Side-chain changes in a minibinder for GrpB

A tryptophan on a helix of the GrpB protein from Paenibacillaceae offers its broad ring to a binder, in a site that also holds a second tryptophan and two glutamates. GrpB is the target here, and the binder is a 94-residue helical miniprotein.

Target sequence: MSRTHIHVREHGSWSEQFNLLFRDYLRTHEIERNDYAQVKIDLAKKYRDQRIAYVEGKTEMVWHIMQKANVWSQISGWKPGISDC

Starting binder sequence: SRRERRAARAFLARVRELEREARRQAPRASEAARIRFFGAFAAALDRSGLSSSNKLKVIRAYFRFLEENDFQSYADFLRLFAPFRPRLERLLLQ

Co-folded model of the target and the binder:
């Protein structure tokens, strides 16, 4: 209920832009994509009856990935949905 | 604790600096500026002396701020960031 996560929203919104960056980064970085998938599985097993701990663990991983994606976006010249302008 | 409060004040001061710089650049900012602001904010948080618990609180508050608002432009983001910053202050200094 009080967990924080990134949602896809309608065209051009900031939350959409962050979700697109997250998605595009993972699409082009197989190792990180697989690591994230495994972390989600591990957290679900470890905290199956500890909802708050599971949510907190996922939030930290998403934050970590977004930091990497942000660096990547600046190096690669990634643009957030230029067709949506 | 006194140490935690010092770390919170330093982090918040850095956030205010980032906000001021962002406002100076906003008239000419490209859409990529929103990503750069995120990177600067994340870096400030990582380098802060905040406890792990307080860093998580800030992370959750930031993502909730993004989810609760349907920003269409960087200018809208900055306008709505102004009332968000005092919420961070209350979160960390309460």
């Amino acid at each position: 209920m009080s967990r924080t996560h990134i949602h896809v929203r309608e065209h051009g919104s900031w939350s959409e832009q962050f979700n697109l960056l997250f998605r595009d980064y993972l699409r082009t970085h197989e190792i990180e994509r697989n690591d994230y998938a495994q972390v989600k599985i591990d957290l679900a097993k470890k905290y199956r009856d500890q909802r708050i701990a599971y949510v907190e663990g996922k939030t930290e991983m998403v934050w970590h990935i977004m930091q990497k994606a942000n660096v990547w976006s600046q190096i690669s010249g990634w643009k957030p949905g230029i067709s949506d302008c | 604790s006194r140490r935690e409060r010092r770390a919170a004040r330093a982090f918040l001061a850095r956030v205010r600096e980032l906000e001021r710089e962002a406002r100076r650049q906003a008239p000419r900012a490209s859409e990529a500026a929103r990503i750069r602001f995120f990177g600067a904010f994340a870096a400030a948080l990582d380098r802060s002396g905040l406890s792990s618990s307080n860093k998580l609180k800030v992370i959750r508050a930031y993502f909730r701020f993004l989810e609760e608002n349907d920003f269409q432009s960087y200018a809208d983001f900055l306008r709505l960031f102004a009332p968000f910053r005092p919420r961070l202050e209350r979160l960390l200094l309460q």

All structures and binding effects are computed rather than measured, so they may be mistaken. Each variant is made from the template, the best binder so far, and compared with it. Changes are always to the binder.

Would you predict that leucine 56 to isoleucine pushes affinity up or down?

Result: Neither direction, it seems. Leu56, on binder helix 3, rests against target Glu60, which isoleucine only grazes. That packing appears to matter little, and the template stays.

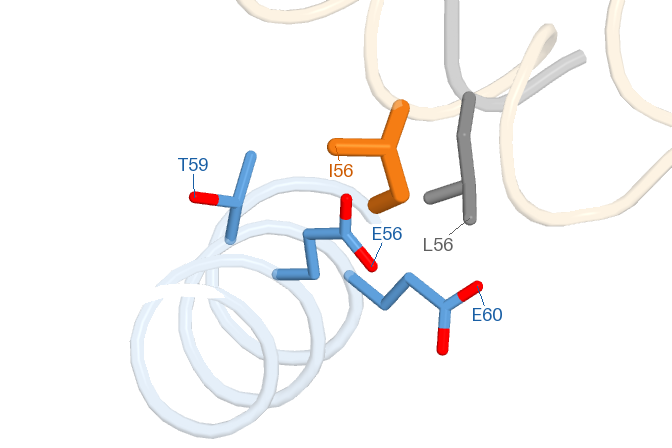
Leucine 56 to isoleucine, with the old side chain gray, the new one orange, and target Glu56, Thr59 and Glu60 blue. Here and below, any dashes link polar atoms that lie close in one sampled model; the text goes by what most predictions agree on, which may be fewer bonds.

What is the expected affinity change for the leucine 56 to alanine variant?

Result: None to speak of. Alanine hardly reaches target Glu60, again suggesting that leucine's bulk adds little. The template is unchanged.

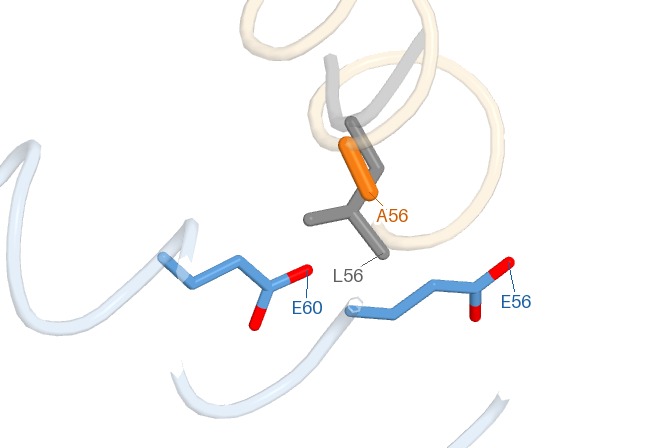
Leucine 56 to alanine, with target Glu56 and Glu60.

Is glycine 39 to glutamine, together with isoleucine 59 to glutamine, predicted to harm or help the complex?

Result: Harm. In the template, Gly39 on helix 2 brushes target Asn70, and Ile59 on helix 3 lies against target Trp63. The variant cannot be placed reliably, and neither change can be blamed alone.

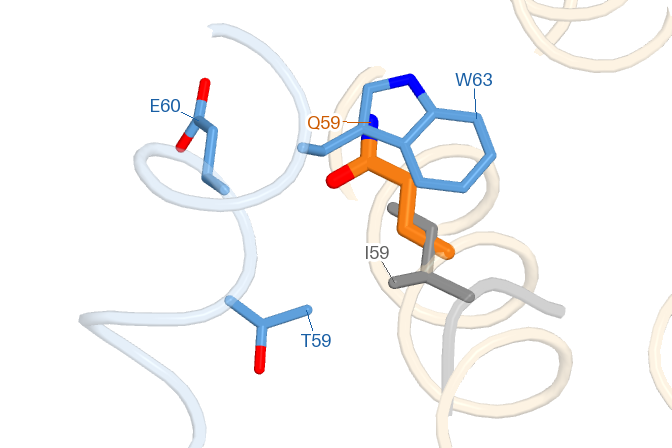
Isoleucine 59 to glutamine, with target Thr59, Glu60 and Trp63.

Is leucine 45 to tyrosine expected to increase affinity?

Result: No; no change is expected. Either side chain reaches from helix 2 to target Trp63, so the ring seems to offer nothing extra. Leucine stays.

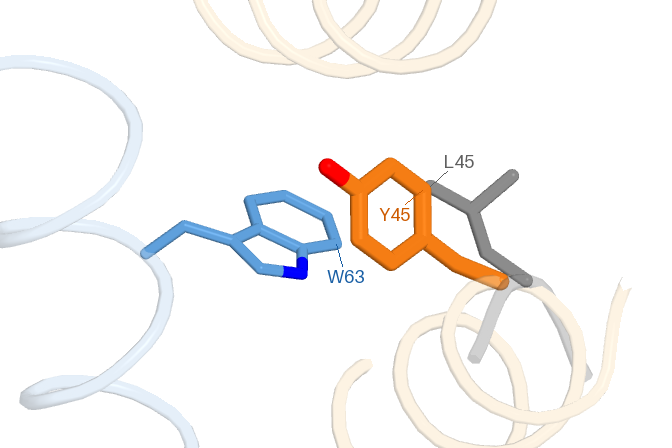
Leucine 45 to tyrosine, with target Trp63.

In your opinion, does tyrosine 74 to histidine move predicted affinity up or down?

Result: Apparently neither. Both rings, on helix 4, meet target Trp14. A new hydrogen bond from binder Glu31 to target Gln17 brings no evident benefit, and tyrosine stays.

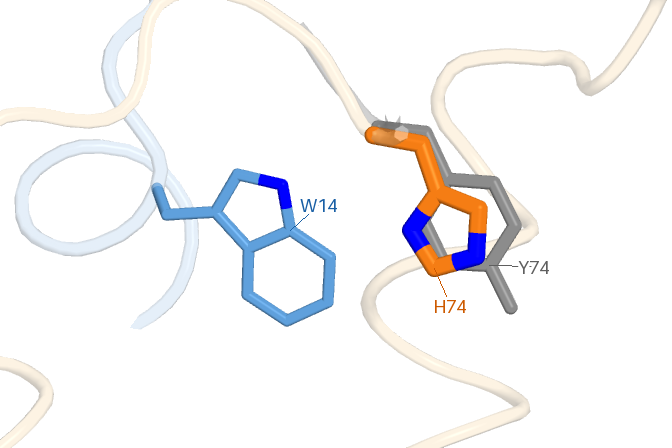
Tyrosine 74 to histidine, with target Trp14.

What affinity change is expected from phenylalanine 38 to asparagine?

Result: A large decrease. Phe38, on binder helix 2, nestles among target Phe18, Trp63, Met66 and Asn70. The variant has no dependable binding position, probably because small, polar asparagine cannot fill this mostly hydrophobic hollow.

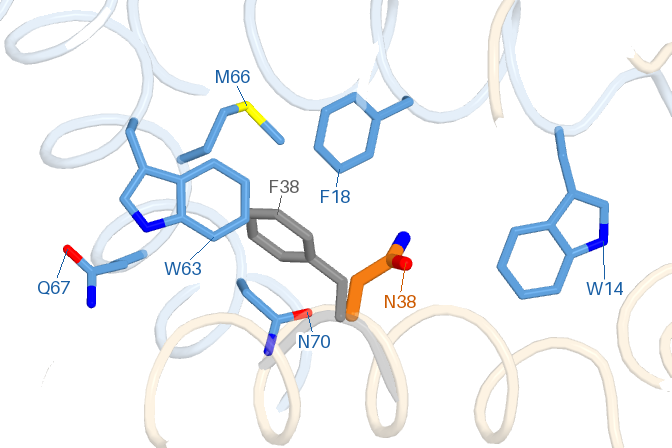
Phenylalanine 38 to asparagine, with target Phe18, Trp63, Met66 and Asn70.

Is leucine 66 to proline harmful or helpful to the modelled complex?

Result: Harmful. Binder Leu66 touches target Phe18, while the variant's placement is uncertain. Proline lacks the backbone hydrogen that helices use for bonding, so it may distort helix 3.

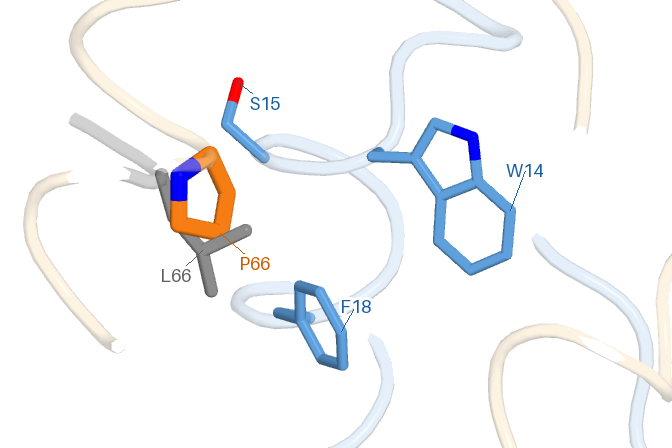
Leucine 66 to proline, with target Trp14, Ser15 and Phe18.

Should we expect phenylalanine 77 to methionine to raise affinity?

Result: No; it is expected to stay about level. Phe77, on binder helix 4, touches target Trp14, whereas methionine makes no lasting contact. The contact seems dispensable, though the template keeps phenylalanine.

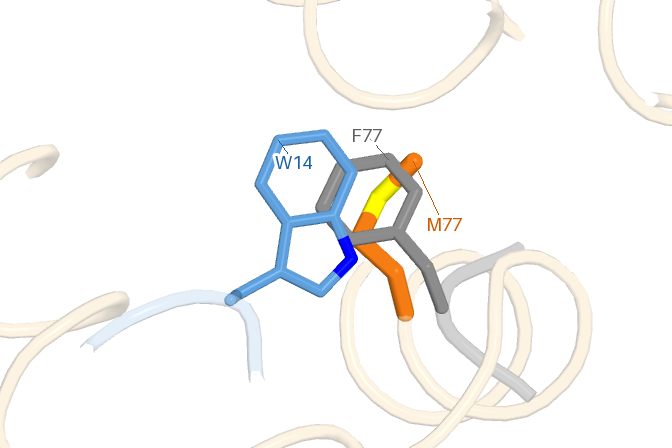
Phenylalanine 77 to methionine, with target Trp14.

Which way do arginine 34 to valine and leucine 56 to arginine together push predicted affinity?

Result: Up. On binder helix 2, Arg34 lies against target Trp14 and Gln17, and valine keeps the Trp14 contact. Binder Arg56 rests on target Glu60 as leucine does, but adds a salt bridge. Charge pairing plausibly helps, although neither change is tested alone. Both enter the template.

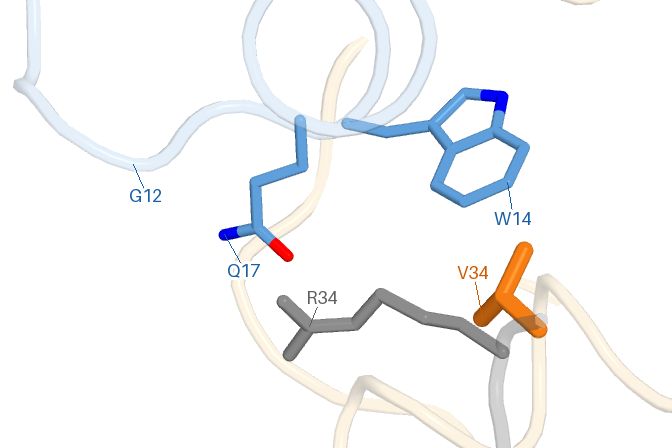
Arginine 34 to valine, with target Gly12, Trp14 and Gln17.

What is the expected effect on affinity of isoleucine 59 to leucine?

Result: A large decrease. Binder Ile59 sits against target Trp63, but the leucine variant yields no trustworthy arrangement. Different branching may spoil the fit, though the contacts do not explain so large a loss.

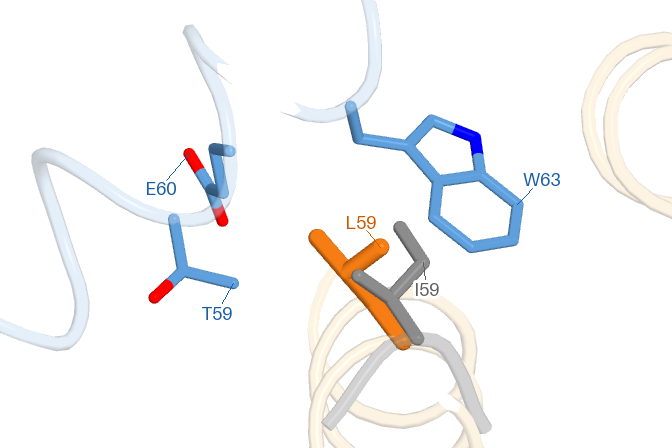
Isoleucine 59 to leucine, with target Thr59, Glu60 and Trp63.

Is isoleucine 59 to arginine predicted to be harmful or helpful?

Result: Very helpful. Arginine keeps the contact with target Trp63 and forms a salt bridge with target Glu60. Binder Arg56 gives up its own bridge, and binder Leu45 leaves target Trp63. A long chain with a positive tip probably suits this pairing of ring and acid. This variant becomes the template.

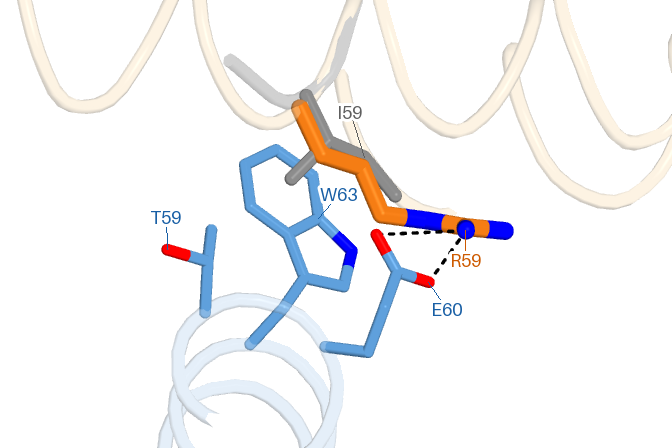
Isoleucine 59 to arginine, with target Thr59, Glu60 and Trp63.

Are glutamate 31 to histidine and phenylalanine 63 to valine together expected to increase affinity?

Result: No; a decrease is expected. Glu31, in a binder loop, touches target Trp14, while histidine only skims target Gln17 and Pro80. On helix 3, valine keeps phenylalanine's contacts with target Thr59 and Trp63 but misses Val62. Either loss could contribute.

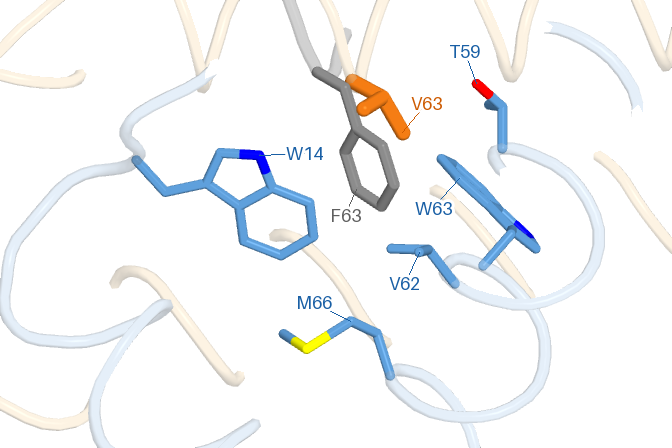
Phenylalanine 63 to valine, with target Trp14, Thr59, Val62 and Trp63.

Do you think phenylalanine 63 to valine alone sends predicted affinity up or down?

Result: Down. Target Val62 again loses its partner, suggesting that valine is too short to span this patch. This change could account for the preceding result by itself.

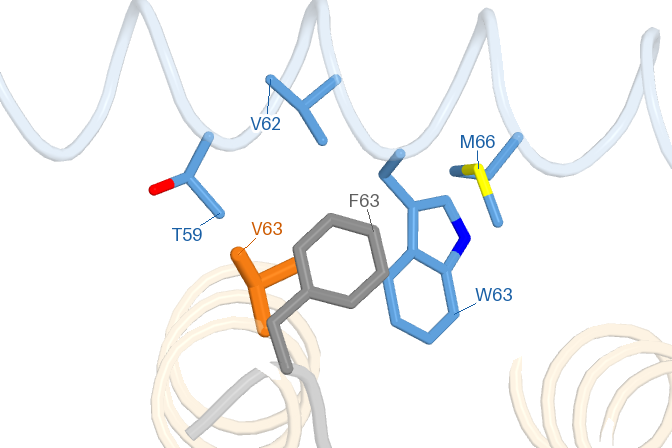
Phenylalanine 63 to valine, with target Thr59, Val62, Trp63 and Met66.

What affinity change is expected for leucine 66 to methionine?

Result: Hardly any. Methionine, also hydrophobic and comfortable in a helix, preserves the contact with target Phe18. Leucine stays.

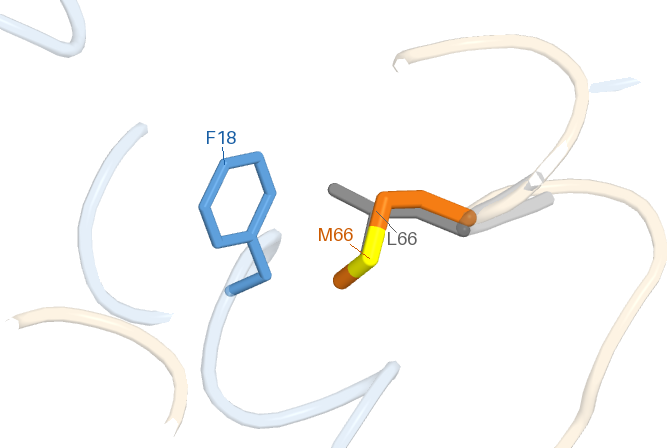
Leucine 66 to methionine, with target Phe18.

Does valine 34 to glycine harm or help the modelled complex?

Result: It helps. Valine leans on target Trp14 and Phe18, which glycine scarcely touches. Elsewhere, binder Arg36 gains hydrogen bonds to target Asn70 and Ser73, and binder Phe71 gains a backbone hydrogen bond to target Ser15. Removing the side chain may let the binder settle differently. Glycine joins the template.

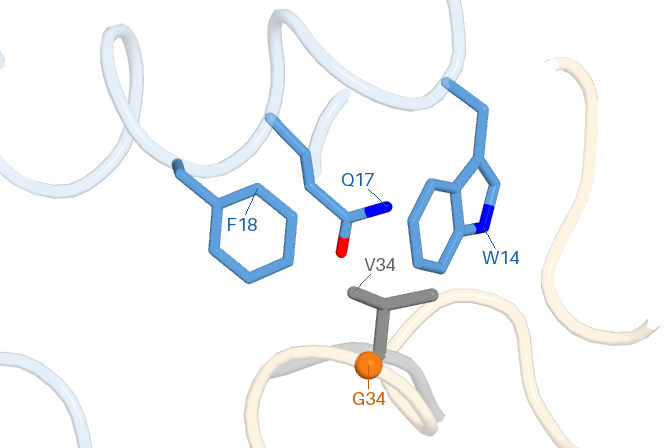
Valine 34 to glycine, with target Trp14, Gln17 and Phe18.

Is glutamate 67 to aspartate, with glutamine 72 to phenylalanine, expected to raise affinity?

Result: No; a decrease is expected. The original residues hardly engage the target. Aspartate, on helix 3, makes a backbone hydrogen bond to target Arg9, and phenylalanine, in a loop, meets target Glu10 and Ser13. However, binder Ile35 loses target Gln17, and binder Arg36 loses its bond to target Asn70. These losses may outweigh the gains, but the two changes cannot be separated.

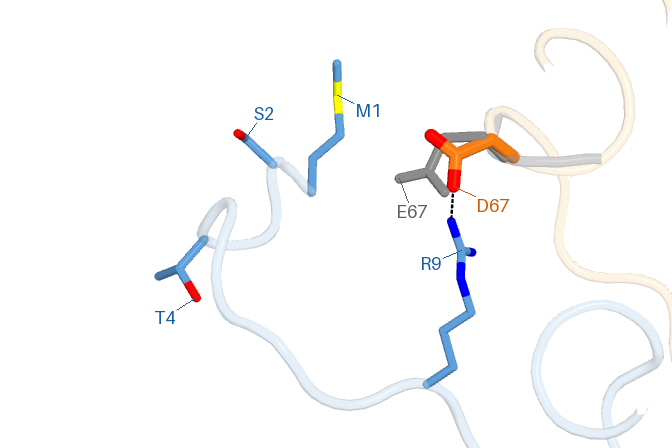
Glutamate 67 to aspartate, with target Met1, Ser2, Thr4 and Arg9.

Would you expect glycine 39 to threonine to push affinity up or down?

Result: Sharply down, by prediction. Threonine hydrogen-bonds to target Asn70, which glycine merely brushes. Yet binder Arg36 loses its bonds to target Asn70 and Ser73, and binder Leu66 leaves target Phe18. A side chain here may wedge the surfaces apart, which also fits the earlier glutamine variant.

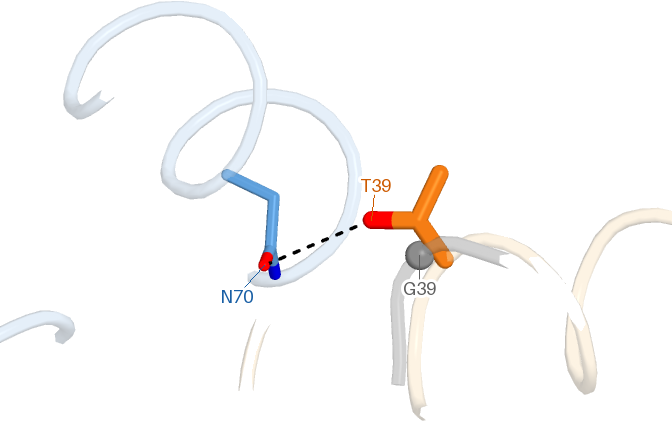
Glycine 39 to threonine, with target Asn70.

What is the expected affinity change for aspartate 70 to glutamine with phenylalanine 71 to valine?

Result: A decrease. In this binder loop, Asp70 hydrogen-bonds to target Ser13, while Phe71 covers target Trp14 and bonds to Ser15. Glutamine finds no steady partner, and valine only grazes target Ser15. The loop probably loses its hold, though each change's share is unknown.

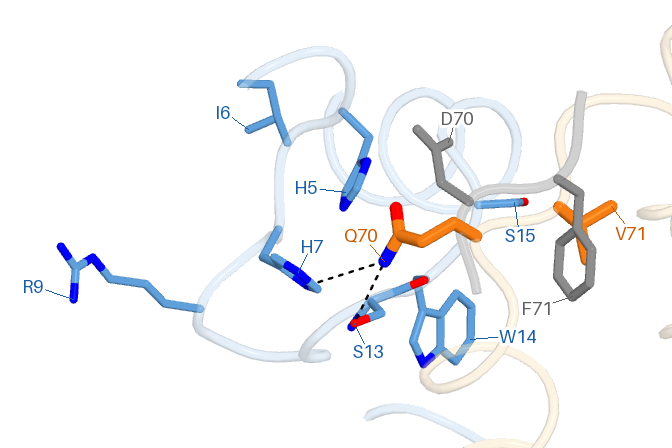
Aspartate 70 to glutamine and phenylalanine 71 to valine, with target Ser13, Trp14 and Ser15.

The best design overall carries arginine 34 to glycine, leucine 56 to arginine and isoleucine 59 to arginine. Its interface is modelled with confidence, and it is predicted to bind far better than the start.

Final binder sequence: SRRERRAARAFLARVRELEREARRQAPRASEAAGIRFFGAFAAALDRSGLSSSNKRKVRRAYFRFLEENDFQSYADFLRLFAPFRPRLERLLLQ

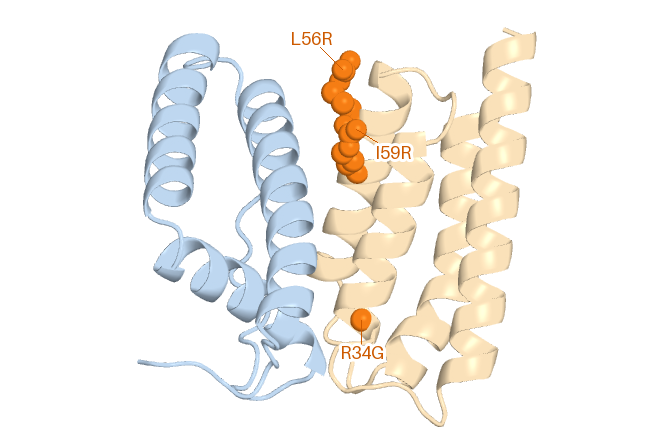
The final complex, with the target pale blue, the binder pale orange and the side chains that differ from the start as orange spheres.

The predictions favor a binder that surrounds target Trp63, with phenylalanines at binder positions 38 and 63 filling the neighbouring hydrophobic surface and arginine at 59 reaching both that ring and target Glu60. Binder Arg56 and Arg60 add positive charge beside the target's glutamates, though their separate worth is untested. Glycine is favored at binder positions 34 and 39, probably leaving room for Arg36 to form its hydrogen bonds. Leucine or methionine suits binder position 66, and the binder's Asp70 and Phe71 are best kept together beside target Ser13 to Ser15.

Binder positions 45, 74 and 77 tolerate the replacements tried. The predictions argue against a small polar residue at 38, threonine at 39, leucine at 59, a short side chain at 63 and proline at 66, and they caution against gaining new contacts at the cost of established ones.